The target was an antibiotic biosynthesis monooxygenase from a Sphingobacteriaceae bacterium: MLNVIAKVTAKTDQIEAVKAGLLTVIEPTRREEGCISYELHQDIKDKNIFFFYENWDSLHHLEEHRLKPHMVELGHQIKDLLEHHMEVNLMDKL

The starting binder was a 122-residue nanobody: QVQLQESGGGLVQAGGSLRLSCAASGTDFILRSGGWYRQAPGKEREFVATILSDGSTKYADSVKGRFTISRDNAKNTVYLQMNSLKPEDTAVYYCAVFVLLLGRSRTYQNYWGQGTQVTVSS

This is the structural model for those sequences.
């Protein structure tokens, strides 16, 4: 089981546009092979910060996920709306 | 950071062939997976093909048997060989990659190209 955190930092004037885009990929991602869980959270204080908390069966499944049409389309939709690129970290549970 | 350079697009007659290239360059990184997508005028962007770090591939049904995705890890390049081209293949073709950045903090990132036009005339 592979644990993933993806941090999204929207430009402060683009919060709602980024949020709307991020919400669109939740259900398609949950239907992907090897997706164990996929959750989106918004920071309580800094409303322009979002986190995906993800669990995948393997790195192979994550590699497929990152290139699924809904993920690539999300990337195109929001790339100019972020302060910087999405930060994706792969982790082992200790 | 990583930059993508797409090339190989252009105008071709139906039945012809083109080879698209997507060269990734930048600071130290490992190319994990790559893919090609396309968007025709007035249509949604659609998946074409992907290739993963283990070499496994997937294709959209509309291109199976005609298109071949491949990669050259030494050149950090993903290729799309397009044979038996049809007017329906006319679109802007976009490359996307998933990489591991090898800097001080190792992290994963996606990068996308700006697209290359493919036009197939009858």
């Amino acid at each position: 089981m592979l644990n993933v955190i993806a941090k999204v930092t929207a430009k402060t004037d683009q919060i709602e546009a980024v949020k709307a885009g991020l919400l669109t990929v939740i259900e398609p991602t949950r239907r992907e092979e090897g997706c164990i869980s996929y959750e989106l959270h918004q920071d309580i204080k800094d409303k322009n910060i979002f986190f995906f908390y993800e669990n995948w069966d393997s790195l192979h499944h994550l590699e497929e996920h990152r290139l699924k049409p809904h993920m690539v389309e999300l990337g195109h939709q929001i790339k100019d709306l972020l302060e910087h690129h999405m930060e994706v970290n792969l982790m082992d549970k200790l | 950071q990583v930059q993508l350079q797409e090339s190989g697009g252009g105008l071709v007659q139906a039945g012809g062939s083109l080879r698209l290239s997507c060269a990734a360059s930048g600071t130290d990184f490992i190319l994990r997976s790559g893919g090609w997508y396309r968007q025709a005028p007035g249509k949604e962007r659609e998946f074409v093909a992907t290739i993963l770090s283990d070499g496994s591939t997937k294709y959209a049904d509309s291109v199976k048997g005609r298109f071949t995705i491949s990669r050259d890890n030494a050149k950090n390049t993903v290729y799309l060989q397009m044979n038996s081209l049809k007017p329906e293949d006319t679109a802007v073709y976009y490359c996307a990659v998933f990489v591991l950045l090898l800097g001080r903090s190792r992290t994963y990132q996606n990068y996308w190209g700006q697209g290359t036009q493919v036009t197939v005339s009858s």

The site combined a helical face of the target, from L59 to K79, with a loop and strand running from H85 to L90. The nanobody set CDR2 against target H60, E63 and E64, and its framework against target L67, V72 and H76. CDR3 reached both target R66 and the strand. Numbering is sequential along each chain and follows no antibody scheme. All structures and outcomes here were computed predictions for the interface, not measurements.

## Mutant 1: R32Y and T107S

Following R32Y and T107S, the target was predicted to be bound about as well as by the parent, the best design so far. Binder R32 had formed a salt bridge with target E63, which the tyrosine only grazed, and S107 lacked the threonine's hydrogen bond to the backbone of target V88. The contacts did not explain why these losses were tolerated. Neither mutation was kept.

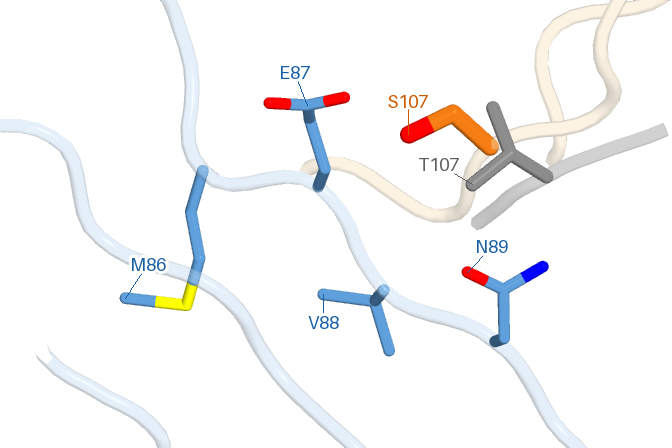
T107S beside target M86, E87, V88 and N89, with the old side chain gray, the new one orange and target residues blue. Throughout, dashed lines are the polar contacts of just the one model drawn; the text goes by what most predictions agree on, which may be fewer bonds.

## Mutant 2: G35T

The G35T mutant seemed, in the model, to bind far less strongly than the parent and was dropped. This CDR1 glycine had lain at the edge of contact with target L67. The mutant could not be placed reliably, so it is only an inference that a branched side chain had no room there.

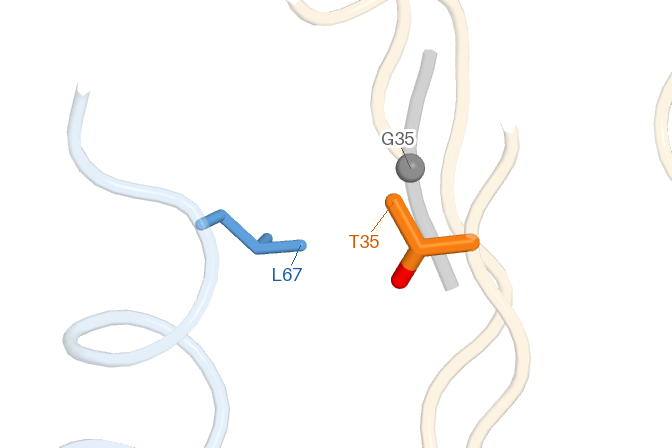
G35T beside target L67.

## Mutant 3: N110Y

With N110Y, the binder was predicted to hold the target less tightly. In CDR3, N110 had rested against target R66 and hydrogen-bonded to both its side chain and its backbone. The mutant's pose was uncertain, but a bulky ring probably could not reproduce the small amide's bonding geometry. The asparagine stayed.

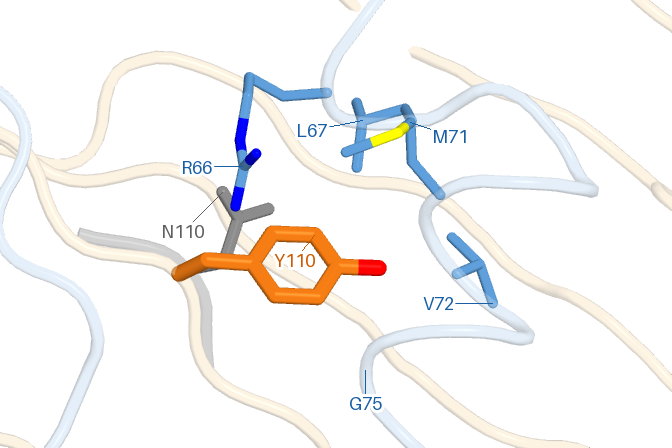
N110Y with target R66, L67, M71, V72 and G75.

## Mutant 4: A96S

Following A96S, predicted binding matched the parent's. At the base of CDR3, alanine had brushed target L67 and V72, while serine brushed only L67. The hydroxyl found no partner on the target, and some packing by binder R32, Y37 and W112 lapsed without evident cost. The parent was retained.

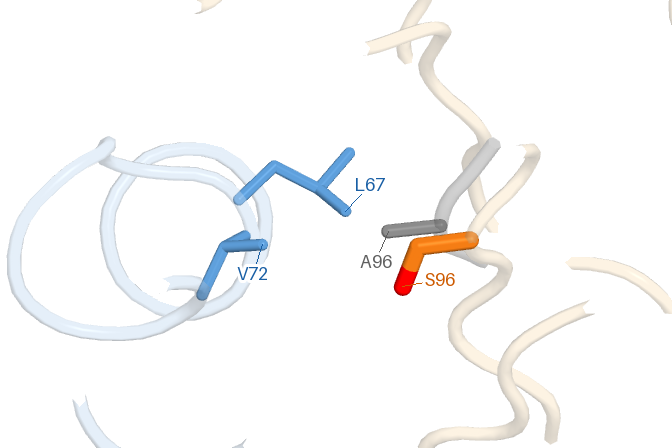
A96S near target L67 and V72.

## Mutant 5: S56P

The S56P mutant seemed, as modelled, to bind about as strongly as the parent and was not kept. Either residue at this CDR2 position only skimmed target H60, and the loop apparently tolerated proline's rigidity. Elsewhere, binder K58 gained a salt bridge to target E33, while binder Y108 lost its backbone hydrogen bond to target V88.

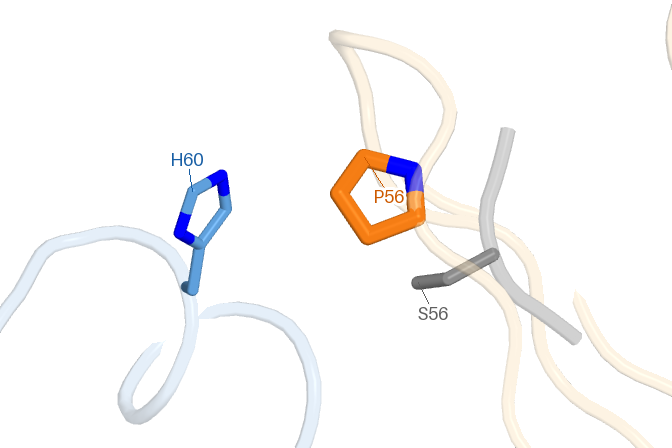
S56P beside target H60.

## Mutant 6: F98Q

With F98Q, the computed binding was weaker. The ring of F98 in CDR3 had spanned target L62, E63 and R66, whereas glutamine packed against R66 alone, and binder N110 lost its own packing there. A broad nonpolar face probably suited the leucine and the aliphatic stems of the charged residues better than a flexible amide did. F98 stayed.

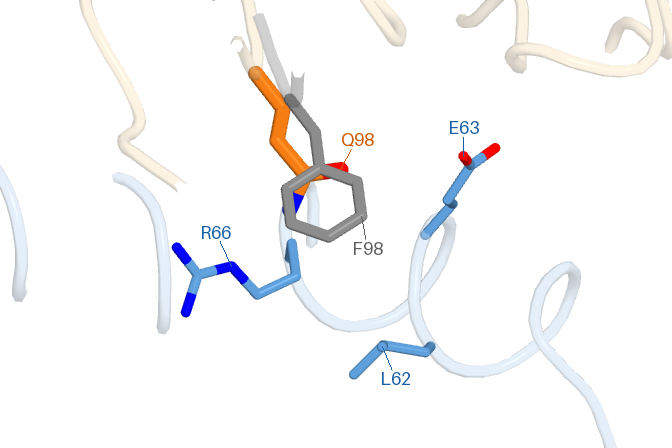
F98Q with target L62, E63 and R66.

## Mutant 7: L52K

Following L52K, the target was predicted to be bound less well, and the mutation was discarded. The CDR2 leucine had lain across target H60, E63 and E64. Lysine might look attractive beside those glutamates, but no dependable pose emerged. Perhaps partly burying a charge cost more than ion pairing could repay.

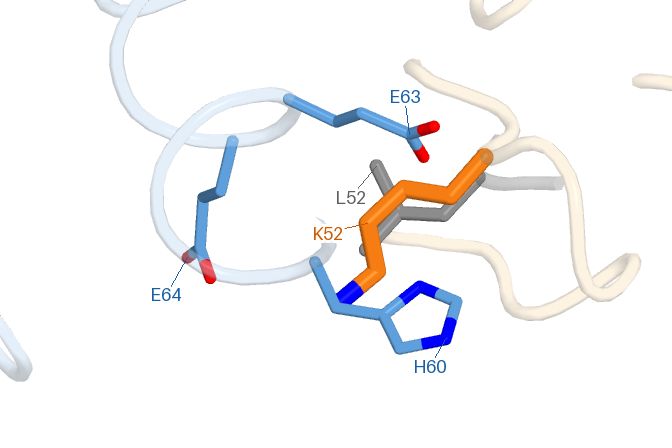
L52K with target H60, E63 and E64.

## Mutant 8: Y111E

The Y111E mutant seemed to equal the parent in predicted affinity. In CDR3, ring packing against target H85 gave way to a hydrogen bond with the same histidine, plausibly an even trade. Binder Q109 also lost its hydrogen bond to the backbone of target M86. The tyrosine was retained.

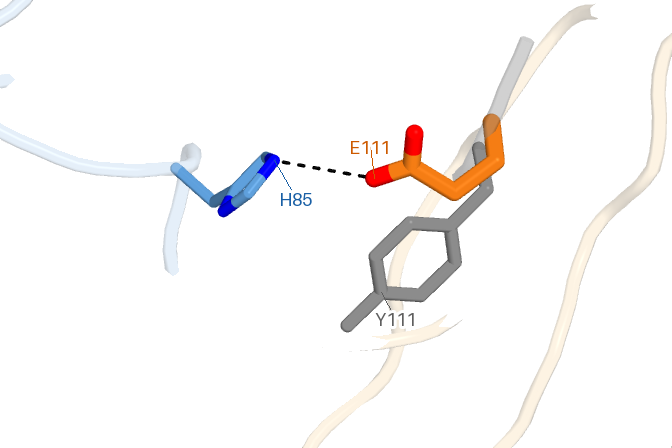
Y111E beside target H85.

## Mutant 9: L101R and Y108F

With L101R and Y108F, both in CDR3, the binder was predicted to grip the target more tightly and became the new parent. Position 101 made no lasting target contact before or after. F108 kept the tyrosine's backbone hydrogen bond to target V88 and its packing against V88 and L90, a nonpolar patch with no obvious use for a hydroxyl.

Nearby, the backbone of binder R106 gained a hydrogen bond to target N89, while binder Q109 lost its bond to target M86. Neither mutation was tested alone, so the credit could not be divided.

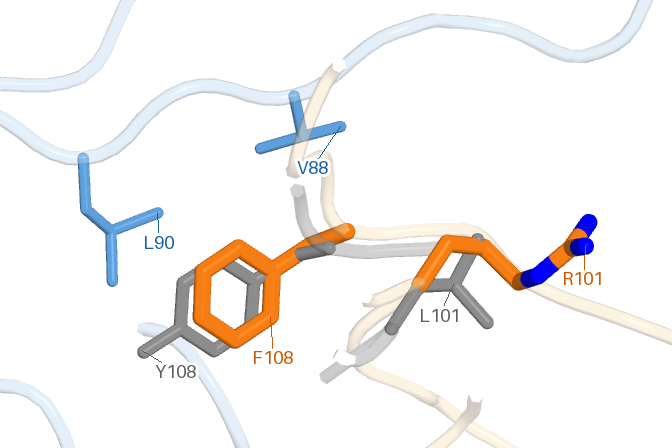
Y108F and L101R, with target V88 and L90.

## Mutant 10: R32Y

Following R32Y, predicted binding improved, and the mutation was carried forward. In CDR1, the salt bridge to target E63 gave way to glancing contacts with target L59 and E63, and binder S33 now hydrogen-bonded to that glutamate. The tyrosine may have helped indirectly, by settling its neighbour into place. It had brought no gain in mutant 1, but there it came with T107S and on a different parent.

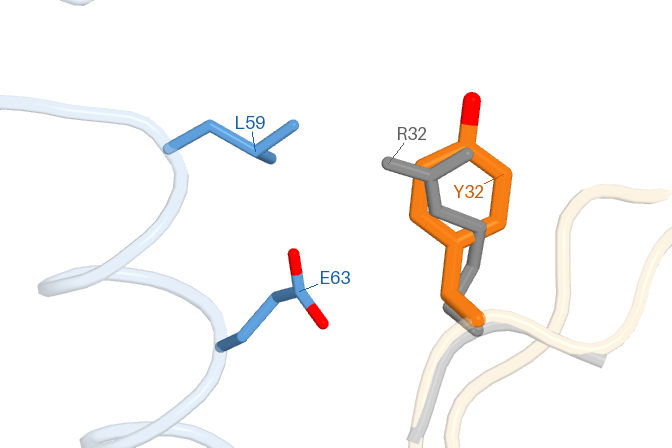
R32Y near target L59 and E63.

## Mutant 11: D28I

The D28I mutant seemed, by computation, to bind far less strongly and was dropped. Neither residue at this CDR1 position touched the target consistently, and the only contact lost was the packing of binder T107 against target E87. That hardly explained so large an effect, though the aspartate may have helped shape its loop.

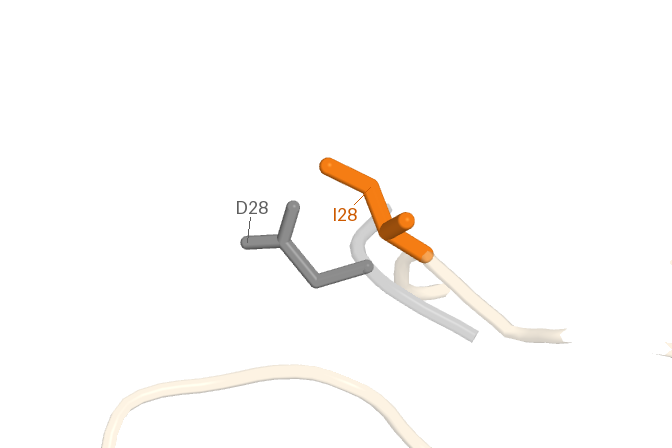
D28I, with no target residue close enough to draw.

## Mutant 12: S53D and F108N

With S53D and F108N, modelled binding was far weaker, and the pair was rejected. S53 in CDR2 had hydrogen-bonded to target E63 through both backbone and side chain, and binder F108 had covered target V88 and L90. Aspartate would bring like charges together, while asparagine would offer a small polar group to a greasy patch. Either could have been responsible, and there was no reliable pose to inspect.

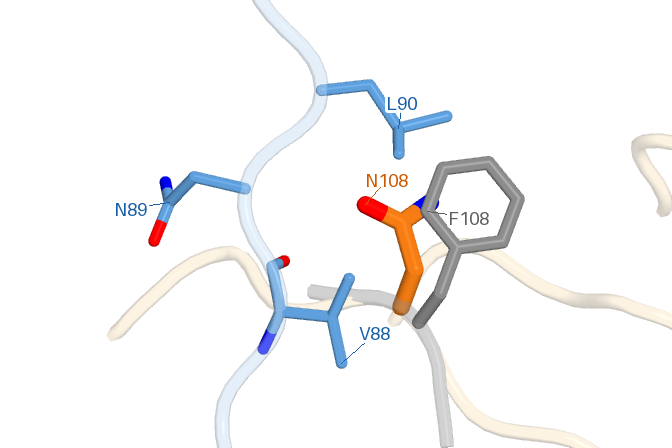
F108N with target V88, N89 and L90.

## Mutant 13: S33R

Following S33R, the target was predicted to be bound far less well. The CDR1 serine had hydrogen-bonded to target E63. Arginine could in principle pair with that carboxylate, but the mutant found no convincing placement, suggesting that the space was too tight for a long side chain. S33 stayed.

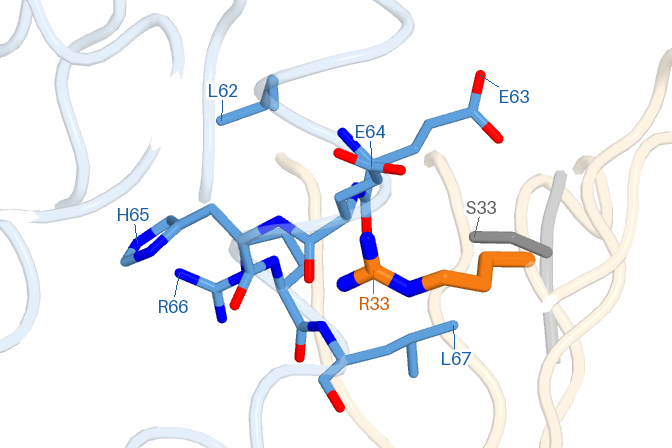
S33R laid onto the earlier design's pose, with target L62 through L67.

## Mutant 14: Y32Q

The Y32Q mutant seemed far weaker than the parent in predicted binding and was discarded. Glutamine still grazed target E63 but no longer reached target L59, and binder S33 lost its hydrogen bond to E63. This supported the idea that the ring, despite its own light contacts, helped position CDR1.

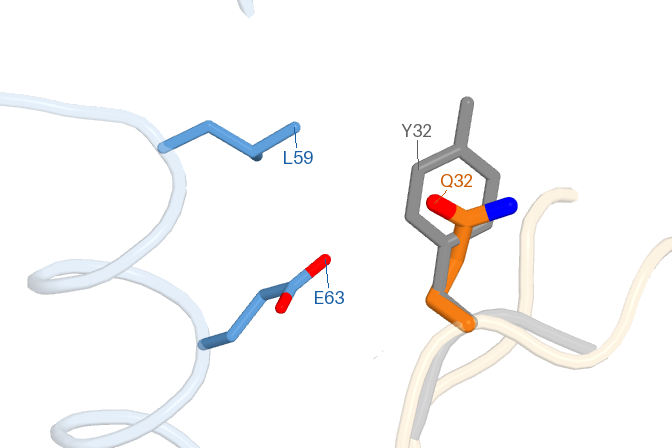
Y32Q near target L59 and E63.

## Mutant 15: S53K and D54T

With S53K and D54T in CDR2, the binder was predicted to hold the target far less tightly. K53 kept the backbone hydrogen bond to target E63 but lost the one from the serine hydroxyl, and formed no salt bridge in return. T54 gave up the aspartate's hydrogen bond to target H60. Both losses were plausible causes, and neither mutation was kept.

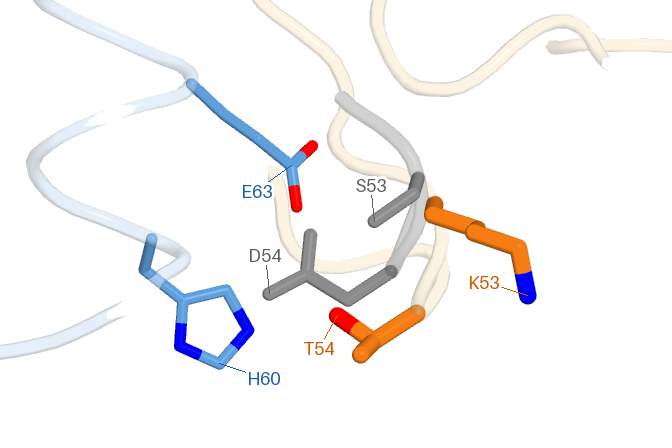
S53K and D54T with target H60 and E63.

## Mutant 16: L52M

Following L52M, computed binding was about the same as the parent's. Methionine lay against target H60, E63 and E64 just as leucine had. Taken with L52K, this suggested that the position needed nonpolar bulk more than one exact shape. Leucine was retained.

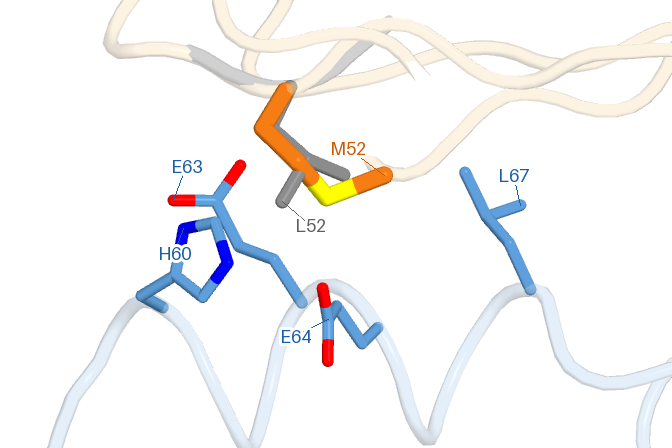
L52M with target H60, E63, E64 and L67.

## Mutant 17: S56R and F108V

The mutant carrying S56R and F108V seemed, in the model, to bind far less strongly and was dropped. R56 turned a faint contact with target H60 into packing and a hydrogen bond. V108 still packed against target V88 but lost the backbone bond to it and no longer reached L90. Binder S33 and T107 also lost their hydrogen bonds to the target. A loosened hold on the strand was a likely cause, although harm from the arginine could not be excluded.

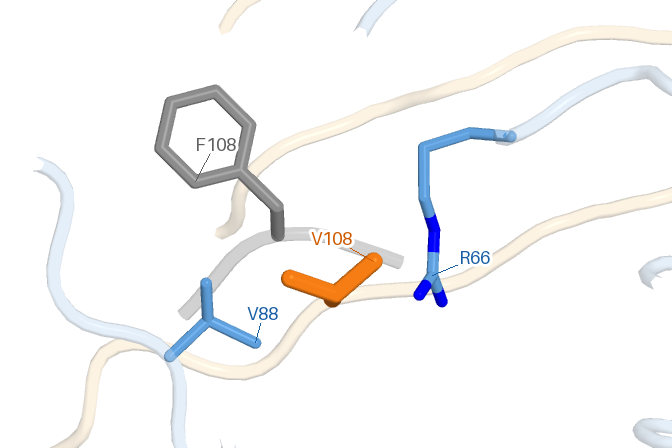
F108V with target R66 and V88, the old binder laid onto the new pose.

## Mutant 18: Q109T

With Q109T, the binder was predicted to bind far more tightly and became the parent. The CDR3 threonine kept the packing against target H85 and restored a hydrogen bond to the backbone of target M86, while binder T107 lost its bond to target V88. Glutamine had earlier made and lost the M86 bond without obvious consequence, so that bond alone was unlikely to explain the gain. A short, branched side chain may have held the segment in an extended shape at less cost in flexibility.

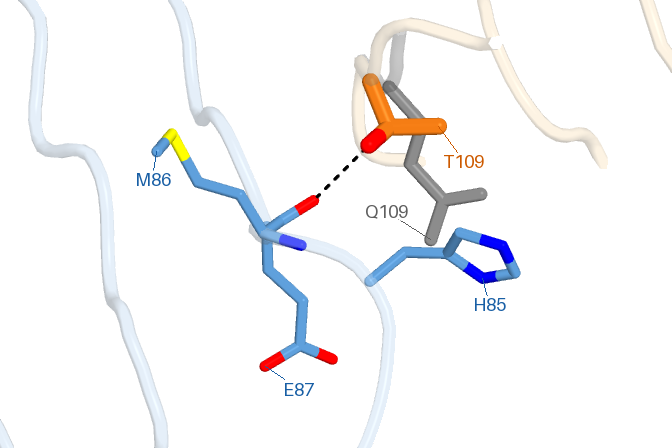
Q109T with target H85, M86 and E87.

## Mutant 19: R106G and T109Q

Following R106G and T109Q, predicted binding was far worse, and the parent stood. Binder position 106 only brushed target N89, whether as arginine or glycine. Q109 stayed against target H85 but lost the bond to M86, and binder W112 came away from target K79. The reversion probably undid the previous gain, though glycine may also have slackened CDR3.

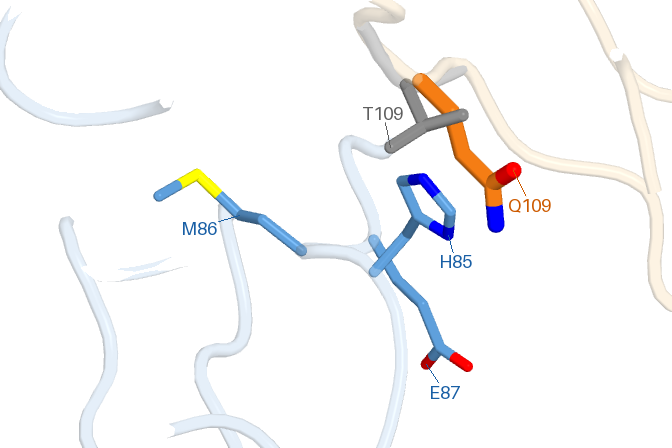
T109Q with target H85, M86 and E87.

## What the target wanted

The best design was mutant 18, carrying R32Y, L101R, Y108F and Q109T, with a confidently modelled interface and far better predicted binding than the start: QVQLQESGGGLVQAGGSLRLSCAASGTDFILYSGGWYRQAPGKEREFVATILSDGSTKYADSVKGRFTISRDNAKNTVYLQMNSLKPEDTAVYYCAVFVLRLGRSRTFTNYWGQGTQVTVSS

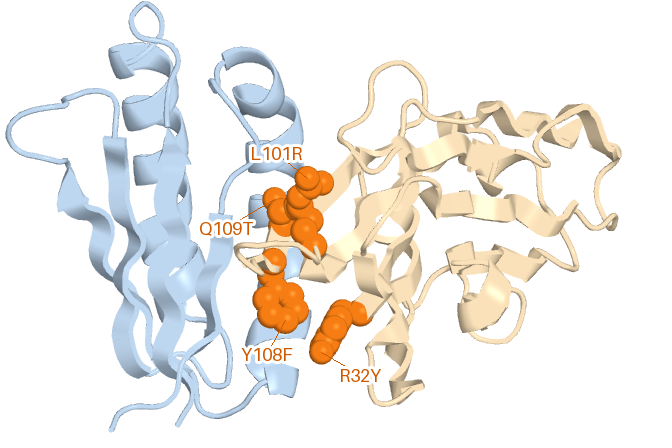
The final complex, with the target pale blue, the binder pale orange and side chains that differ from the start as orange spheres.

On the helical face, the predictions favored short polar binder side chains: S33 and S53 for target E63, D54 for target H60, and N110 for target R66. Alongside these they favored nonpolar packing, from leucine or methionine at binder position 52 and phenylalanine at 98, with tyrosine at 32 apparently supporting CDR1. Framework Y37, R45 and W112 covered the target from L67 to K79 but were never varied.

Along the strand, the predictions favored threonine at binder position 109, against target H85 and M86. They also appeared to favor an aromatic ring at 108 spanning target V88 and L90, although that position was never changed alone.

They disfavored enlarging binder G35, putting a ring at 110, or placing glutamine at 32 or 98. Long cations at 33, 52 or 53 appeared only in mutants predicted to bind worse, despite the nearby target glutamates. D28I was also disfavored, a reminder that a residue without steady target contacts was not necessarily free to change.